The target is an AlpA family phage regulatory protein from Betaproteobacteria.

Target sequence: MTKTVHAPLKRIFLDLPAVAEVVALSESTVQELVRLGQFPLPRQTSGRRVGWLVREVEEWAESRPASTLPPPANTGAKKARRATTQPRA

Starting nanobody sequence: EVQLVESGGGVVQPGGSLRLSCAASGFTSSISVMYWYRQAAGIERELIASIAAGGGTKYVDSVKGRFTISRDNSENTMYLQMNSLRAEDTGLYYCAATVFISSSIAEKYWGQGTLVTVSS

A model of the two together, with the target as the first chain:
């Protein structure tokens, strides 16, 4: 069995379904982020069609803040608080 | 018919001000993002400012602090206030808009441009 390995084709533009899949969000959520100014602007590809440049989507993803949510309020639960809650001066 | 119509272009001296308007009509879906582009002679059309429906704005560095984009959603109109104009701001100014036609399809529409000339 011959093993000929070609590098996968690199995607350059994503349409709406593809960009939603890549960022693990629904298409409706992507649309809402665009309306809020919280997602990369799409680029025109052909005619009136638009798509998202993969590099710009990656940059957006890398700029997302890490979660800093505090642990949920503990009302009667016995579960240990595992989140890092120790403040630093 | 879907239309974006720019107005407010003209001739102005360096250091002067102009306010551009872009009226959108005929859209059956709400416009998610509106844009201003400019094109100087011999140069590719460049994005200079954008405003999302929720109010978020973006500017290129060459216009930050001098240009202000705004949007009146009740009138479906976008504005560009241009202050401290310079000769390099001369060009055709285009309005554009991104609309989601369906849950899976996004499109971009263009106006025909308004001319801004900055000369002494």
């Amino acid at each position: 069995m011959t093993k000929t390995v070609h590098a996968p084709l690199k995607r350059i533009f994503l349409d709406l379904p593809a960009v939603a899949e890549v960022v693990a969000l629904s298409e409706s959520t992507v649309q809402e982020l665009v309306r809020l100014g919280q997602f990369p602007l799409p680029r025109q590809t052909s005619g009136r069609r638009v798509g998202w440049l993969v590099r710009e989507v990656e940059e957006w993803a890398e700029s997302r803040p890490a979660s800093t949510l505090p642990p949920p309020a503990n009302t009667g639960a016995k579960k240990a608080r595992r989140a890092t809650t120790q403040p630093r001066a | 018919e879907v239309q974006l119509v720019e107005s407010g272009g003209g001739v102005v001296q360096p250091g002067g001000s102009l306010r551009l308007s872009c009226a959108a009509s005929g859209f059956t879906s709400s416009i998610s993002v509106m844009y201003w582009y400019r094109q100087a002679a011999g140069i590719e059309r460049e994005l200079i400012a954008s405003i999302a429906a929720g109010g978020g704005t973006k500017y290129v560095d060459s216009v930050k602090g001098r240009f202000t984009i705004s949007r009146d959603n009740s009138e479906n109109t976008m504005y560009l206030q241009m202050n401290s104009l310079r000769a390099e701001d001369t060009g055709l100014y285009y309005c554009a808009a991104t609309v989601f036609i369906s849950s899976s399809i996004a499109e971009k529409y263009w106006g025909q441009g308004t001319l801004v000339t900055v000369s002494s």

Every structure and binding outcome described here is a computational prediction, and none has been measured.

Would p.Tyr35Asn, in the nanobody's CDR1 (numbering runs sequentially along each chain), strengthen its grip on the target? No, the predicted grip is far weaker. Tyr35 rests against the target's Leu41, whereas with asparagine the binder cannot be placed reliably. A short polar side chain probably covers leucine less well than an aromatic ring does. The starting design remains the reference, the best design so far, on which each step is made and against which it is judged.

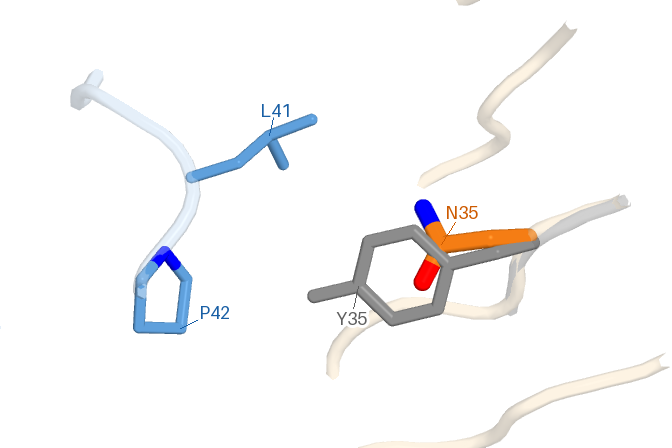
The p.Tyr35Asn variant is laid onto the reference pose, with the old side chain gray, the new one orange, and target Leu41 and Pro42 blue. Only one of the repeated predictions is pictured each time, with dashes for its possible hydrogen bonds; the text follows the consensus of the predictions, so the two can differ.

Is binding tighter, looser or the same with p.Phe100Gln in CDR3? Much looser, by prediction. The Phe100 ring nestles among the target's Leu16, Gln31, Val34 and Trp52, a largely hydrophobic patch. Glutamine offers a polar amide that presumably suits this patch poorly, and no convincing complex emerges.

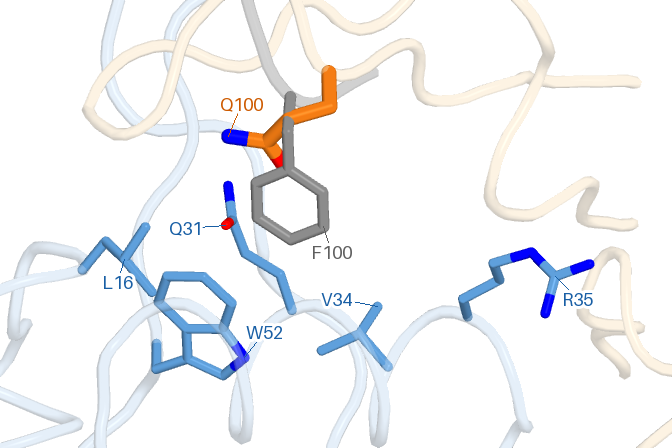
The p.Phe100Gln substitution is shown with target Leu16, Gln31, Val34, Arg35 and Trp52.

Is binding worse or better with p.Ser103Thr in CDR3? Far worse, as modelled. Ser103 makes a backbone hydrogen bond with the target's Gln31, but the variant's position is uncertain. Threonine keeps the hydroxyl and adds only a methyl group, so the loop may have little tolerance for extra bulk.

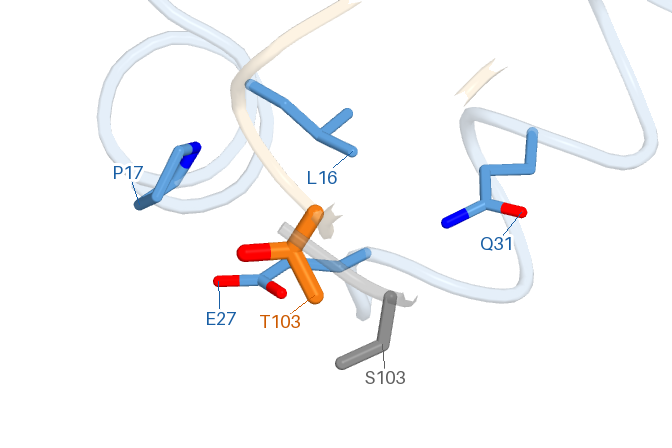
The p.Ser103Thr variant is overlaid on the reference pose beside target Leu16, Pro17, Glu27 and Gln31.

Which way, if any, does binding move with p.Phe100Ser? Downward: predicted binding deteriorates sharply. Serine removes the ring that meets the target's Leu16, Gln31, Val34 and Trp52, and the binder finds no dependable seat. The new side chain is probably too small and polar to cover that surface.

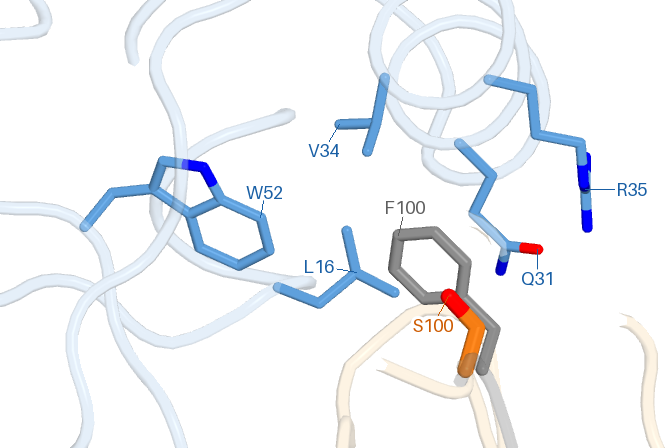
The p.Phe100Ser variant is overlaid on the reference pose among target Leu16, Gln31, Val34, Arg35 and Trp52.

Is the CDR1 variant p.Ser32Asp a stronger binder? No, it is predicted to be weaker. Ser32 only grazes the target's Val34 and Arg35. Aspartate could in principle pair with that arginine, but the modelled complex is too uncertain to show any pairing. A nearby opposite charge does not guarantee a salt bridge.

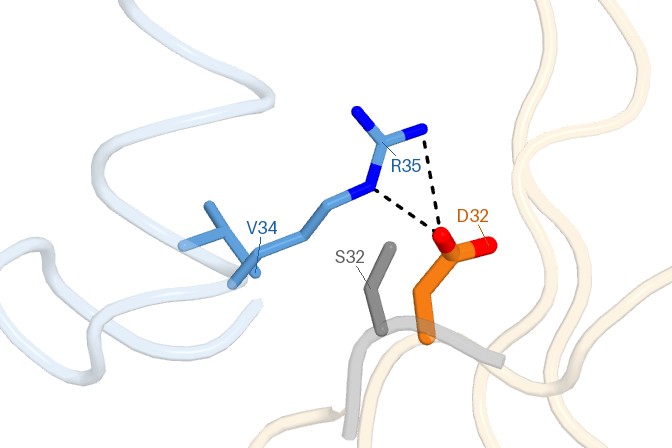
The p.Ser32Asp substitution appears beside target Val34 and Arg35.

Does p.Ala106Trp in CDR3 favour binding or disfavour it? It strongly disfavours predicted binding. Ala106 lightly brushes the target's Arg48, Arg49, Val50 and Trp52, while the tryptophan variant has no well-defined placement. The large indole may need more room than exists between loop and target.

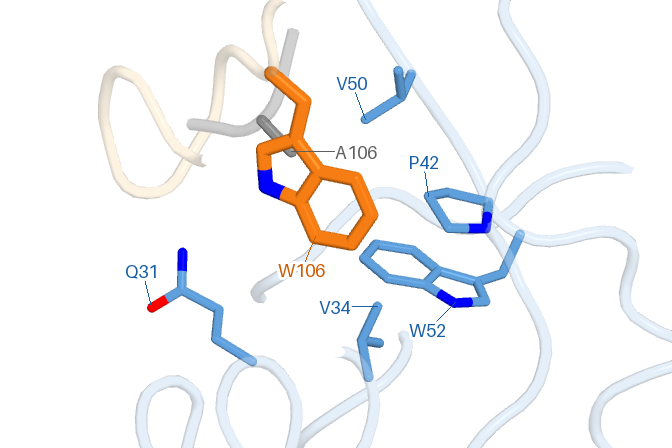
The p.Ala106Trp substitution is drawn with target Gln31, Val34, Pro42, Val50 and Trp52.

Would p.Ser103Phe strengthen the binder's grip? No, it is expected to weaken it greatly. The backbone hydrogen bond with the target's Gln31 can no longer be assessed, because the whole arrangement becomes unreliable. Together with the threonine result, this suggests that position 103 needs a small side chain.

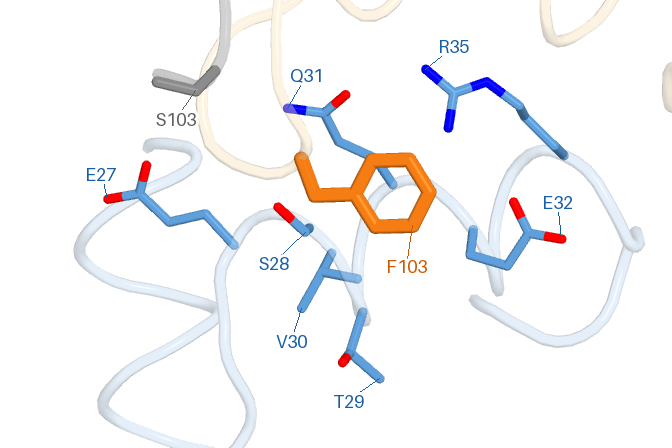
The p.Ser103Phe variant is laid onto the reference pose along target Glu27 through Glu32 and Arg35.

What is the verdict on p.Ala53Arg in CDR2: tighter, looser or the same? Far looser, in the prediction. Ala53 forms a hydrogen bond with the target's Arg35, backbone to backbone, and the variant yields no trustworthy complex. Repulsion between neighbouring arginines is a plausible cause.

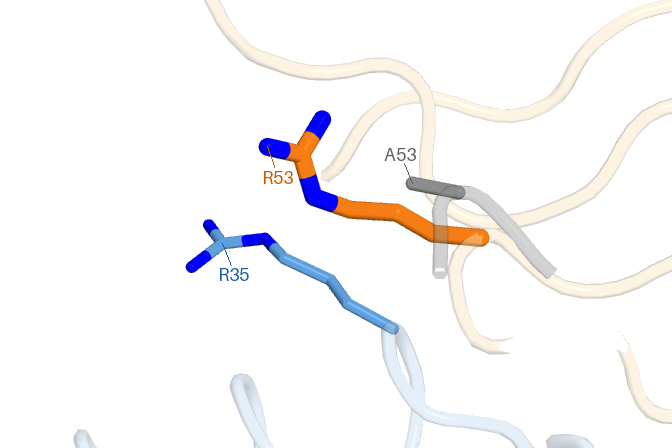
The p.Ala53Arg substitution is shown next to target Arg35.

Is binding worse or better with p.Ser32Tyr? Computed binding is much worse. Serine's faint contact with the target's Val34 and Arg35 gives way to an uncertain placement. Since aspartate also loses ground, this position may prefer a compact, neutral residue.

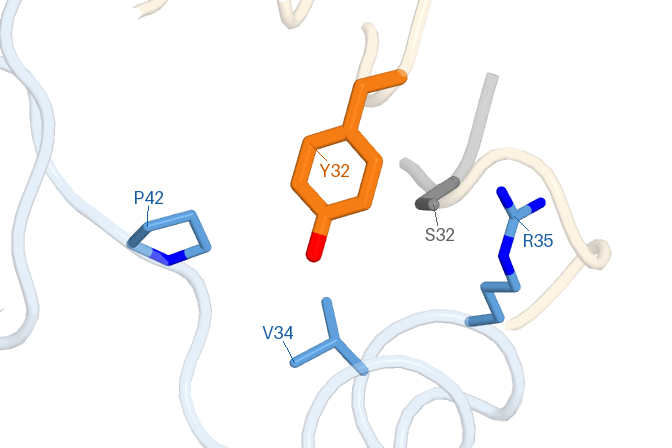
The p.Ser32Tyr substitution appears with target Val34, Arg35 and Pro42.

In which direction does p.Lys108Asn, in CDR3, shift binding? Steeply downward, as predicted. Lys108 shares a main-chain hydrogen bond with the target's Arg48 and lies against its Val50. With asparagine, the binder has no settled position. The shorter side chain lacks lysine's hydrocarbon stretch, which may be what matters here.

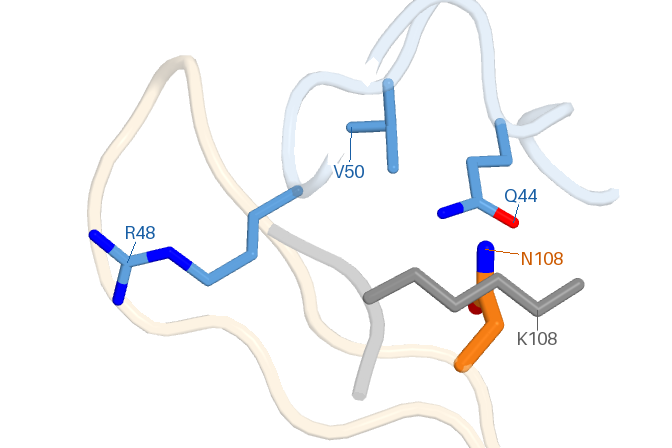
The p.Lys108Asn substitution is drawn with target Gln44, Arg48 and Val50.

Is the CDR2 variant p.Gly56Asn a stronger binder? Yes, it is predicted to be stronger. Gly56 has no consistent contact with the target, whereas Asn56 leans on the target's Gly37 and hydrogen-bonds to its backbone. An amide suits the exposed backbone groups of a loop, which probably explains the gain. This variant becomes the reference.

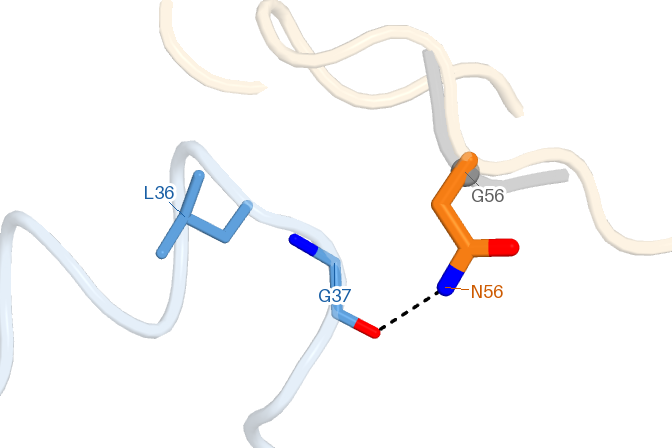
The p.Gly56Asn substitution is shown beside target Leu36 and Gly37.

Does p.Ala52Glu in CDR2 favour binding or disfavour it? The prediction heavily disfavours it. Ala52 sits just within reach of the target's Val34, Arg35, Leu36 and Gly37, where a helix runs into a loop. The glutamate variant cannot be positioned with confidence, perhaps because a long, charged side chain is crowded there.

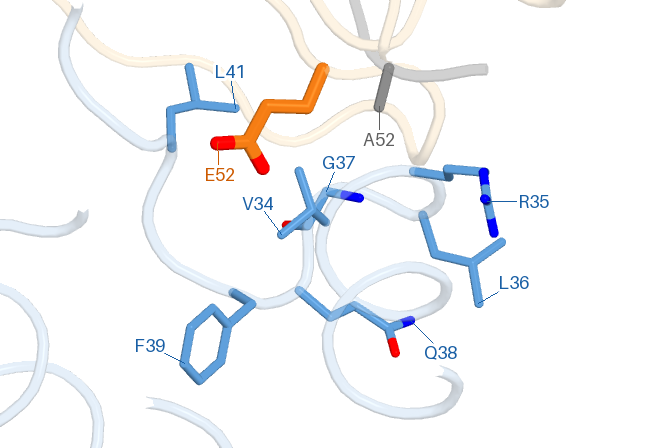
The p.Ala52Glu substitution appears with target Val34 through Phe39 and Leu41.

Would p.Phe100Arg give the binder a firmer grip? No, the modelled grip is far weaker. The ring's packing with the target's Leu16, Gln31, Val34 and Trp52 has no reliable replacement. Arginine is large, yet it fares badly like glutamine and serine, suggesting that the site needs hydrophobic or aromatic character.

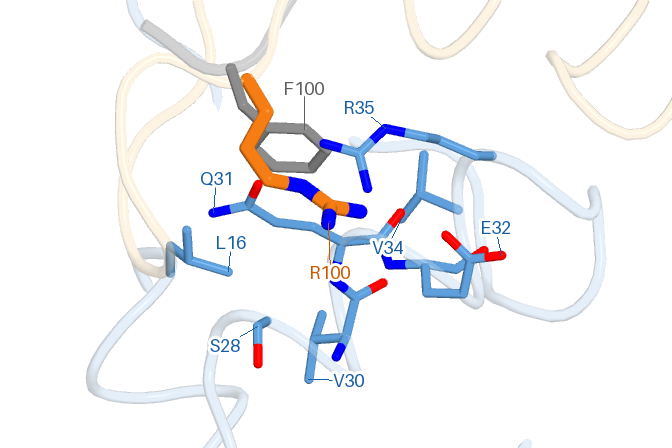
The p.Phe100Arg variant is overlaid on the reference pose near target residues including Leu16, Gln31, Val34 and Arg35.

Does p.Tyr35Glu leave binding tighter, looser or the same? Looser, by prediction. Glu35 hardly reaches the target's Leu41, against which tyrosine rests. Elsewhere, binder Val33 gains contact with target Val34, and binder Lys58 hydrogen-bonds to the backbone of target Gly37. These additions apparently cannot make up for losing the ring.

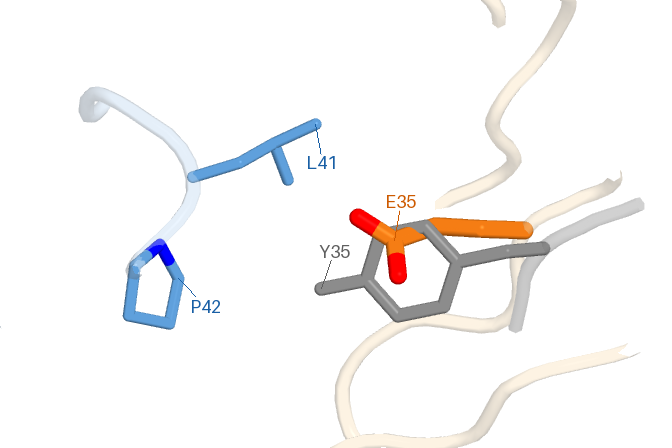
The p.Tyr35Glu substitution is drawn with target Leu41 and Pro42.

Is binding worse or better with p.Ala53Glu? Better, as modelled. Glu53 keeps alanine's backbone hydrogen bond with the target's Arg35, and now also lies against that arginine and forms a salt bridge with it. The contrast with p.Ala53Arg points to charge complementarity. The substitution joins Asn56 in the reference.

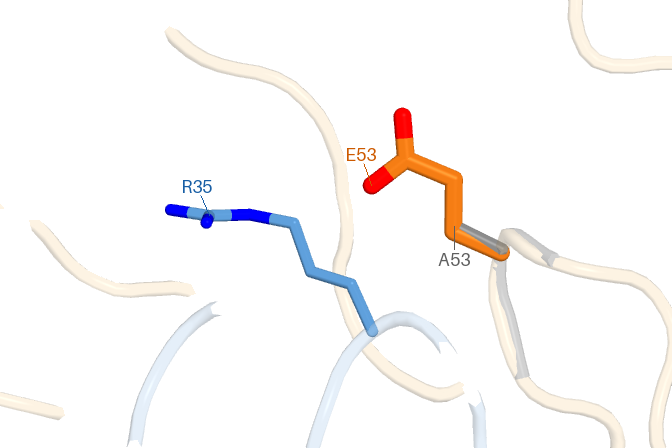
The p.Ala53Glu substitution is shown next to target Arg35.

Which way does binding go with p.Ser32Met? Downward: predicted binding deteriorates greatly. Methionine presses against the target's Val34, which serine only skims, and binder Ala106 gains a backbone hydrogen bond with target Val50. These contacts do not explain the loss, although every replacement tried for Ser32 is larger and fares worse.

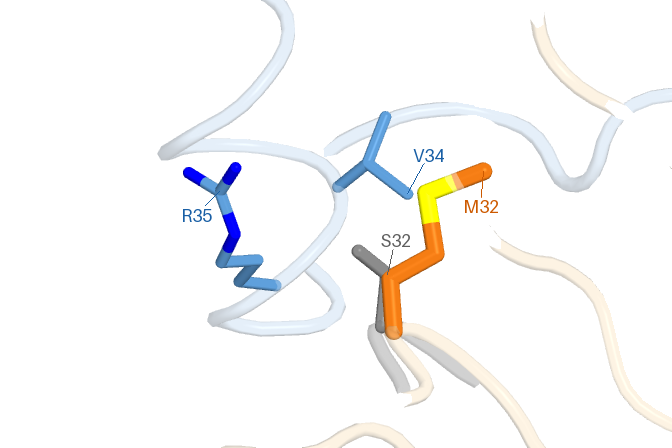
The p.Ser32Met substitution appears beside target Val34 and Arg35.

Is the p.Lys108Leu variant a stronger binder? Yes, it is expected to be stronger. Leu108 retains lysine's main-chain hydrogen bond with the target's Arg48 and adds packing against the target's Gln44, although the binder's framework Trp110 loses its hydrogen bond to that glutamine. Read alongside the asparagine step, this suggests that hydrocarbon surface matters more here than positive charge. Leu108 is carried into the reference.

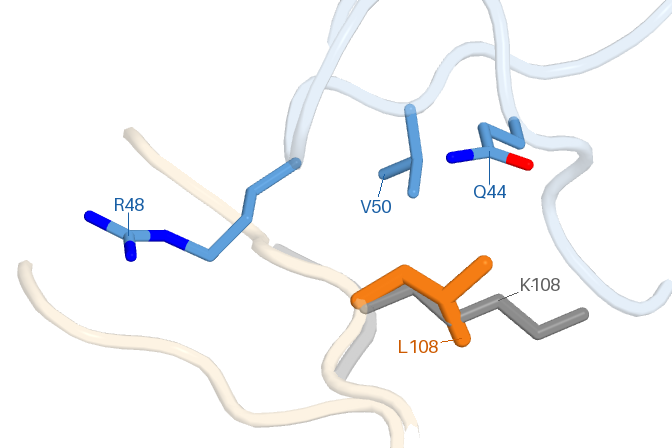
The p.Lys108Leu substitution is drawn with target Gln44, Arg48 and Val50.

Does p.Ala106Leu favour binding or disfavour it? It disfavours computed binding. Alanine makes only glancing contact with the target's Arg48, Val50 and Trp52, while leucine settles against Pro42, Val50 and Trp52. Binder Phe100 and Leu108 also gain contact with target Arg35 and Val50, respectively, but binder Ser102 loses its backbone hydrogen bond with target Gln31. As with tryptophan, extra bulk may disturb how CDR3 sits, and the reference keeps alanine.

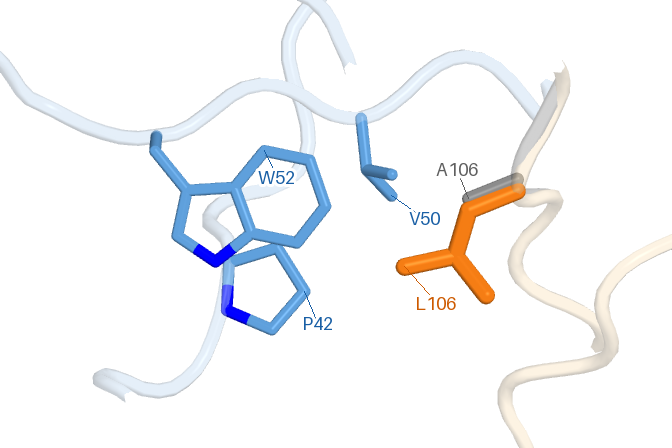
The p.Ala106Leu substitution is shown with target Pro42, Val50 and Trp52.

The best design overall combines p.Ala53Glu, p.Gly56Asn and p.Lys108Leu. Its predicted binding is far better than that of the starting design, and its interface is modelled with moderate confidence.

Final sequence: EVQLVESGGGVVQPGGSLRLSCAASGFTSSISVMYWYRQAAGIERELIASIAEGGNTKYVDSVKGRFTISRDNSENTMYLQMNSLRAEDTGLYYCAATVFISSSIAELYWGQGTLVTVSS

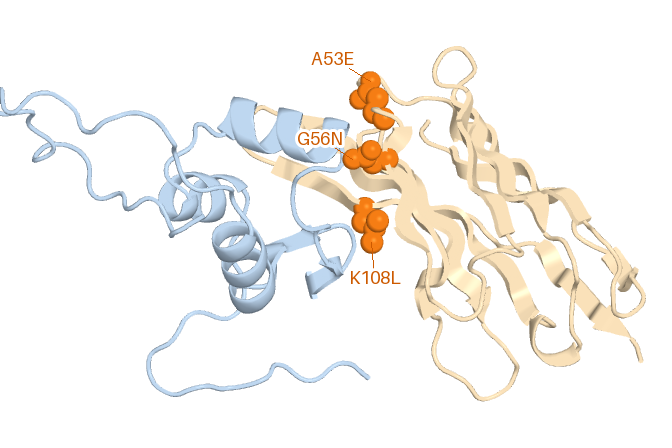
The whole final complex shows the target in pale blue and the binder in pale orange, with the side chains from p.Ala53Glu, p.Gly56Asn and p.Lys108Leu as orange spheres.

Against this target, the predictions favour a binder that keeps its aromatic anchors. Phe100 covers the target's Leu16, Gln31, Val34 and Trp52, while Tyr35 joins Val33 against the target's Leu41. Every polar or charged replacement tried for either ring lowers predicted binding.

In CDR2, they favour polar side chains matched to the end of the target's helix and the loop beyond it: glutamate at 53 beside target Arg35, and asparagine at 56 to bond with the backbone of target Leu36 and Gly37. In the final model, Glu53 keeps its packing and backbone bond but not the salt bridge, so that pairing is less certain. In CDR3, they favour an aliphatic leucine at 108, which lies against target Gln44 while its backbone holds target Arg48.

The changes to avoid are arginine at binder position 53, a short polar residue at 108, and larger side chains in place of the binder's Ser32, Ala52, Ser103 and Ala106. The predictions favour keeping those positions small, even where a bigger residue touches more of the target.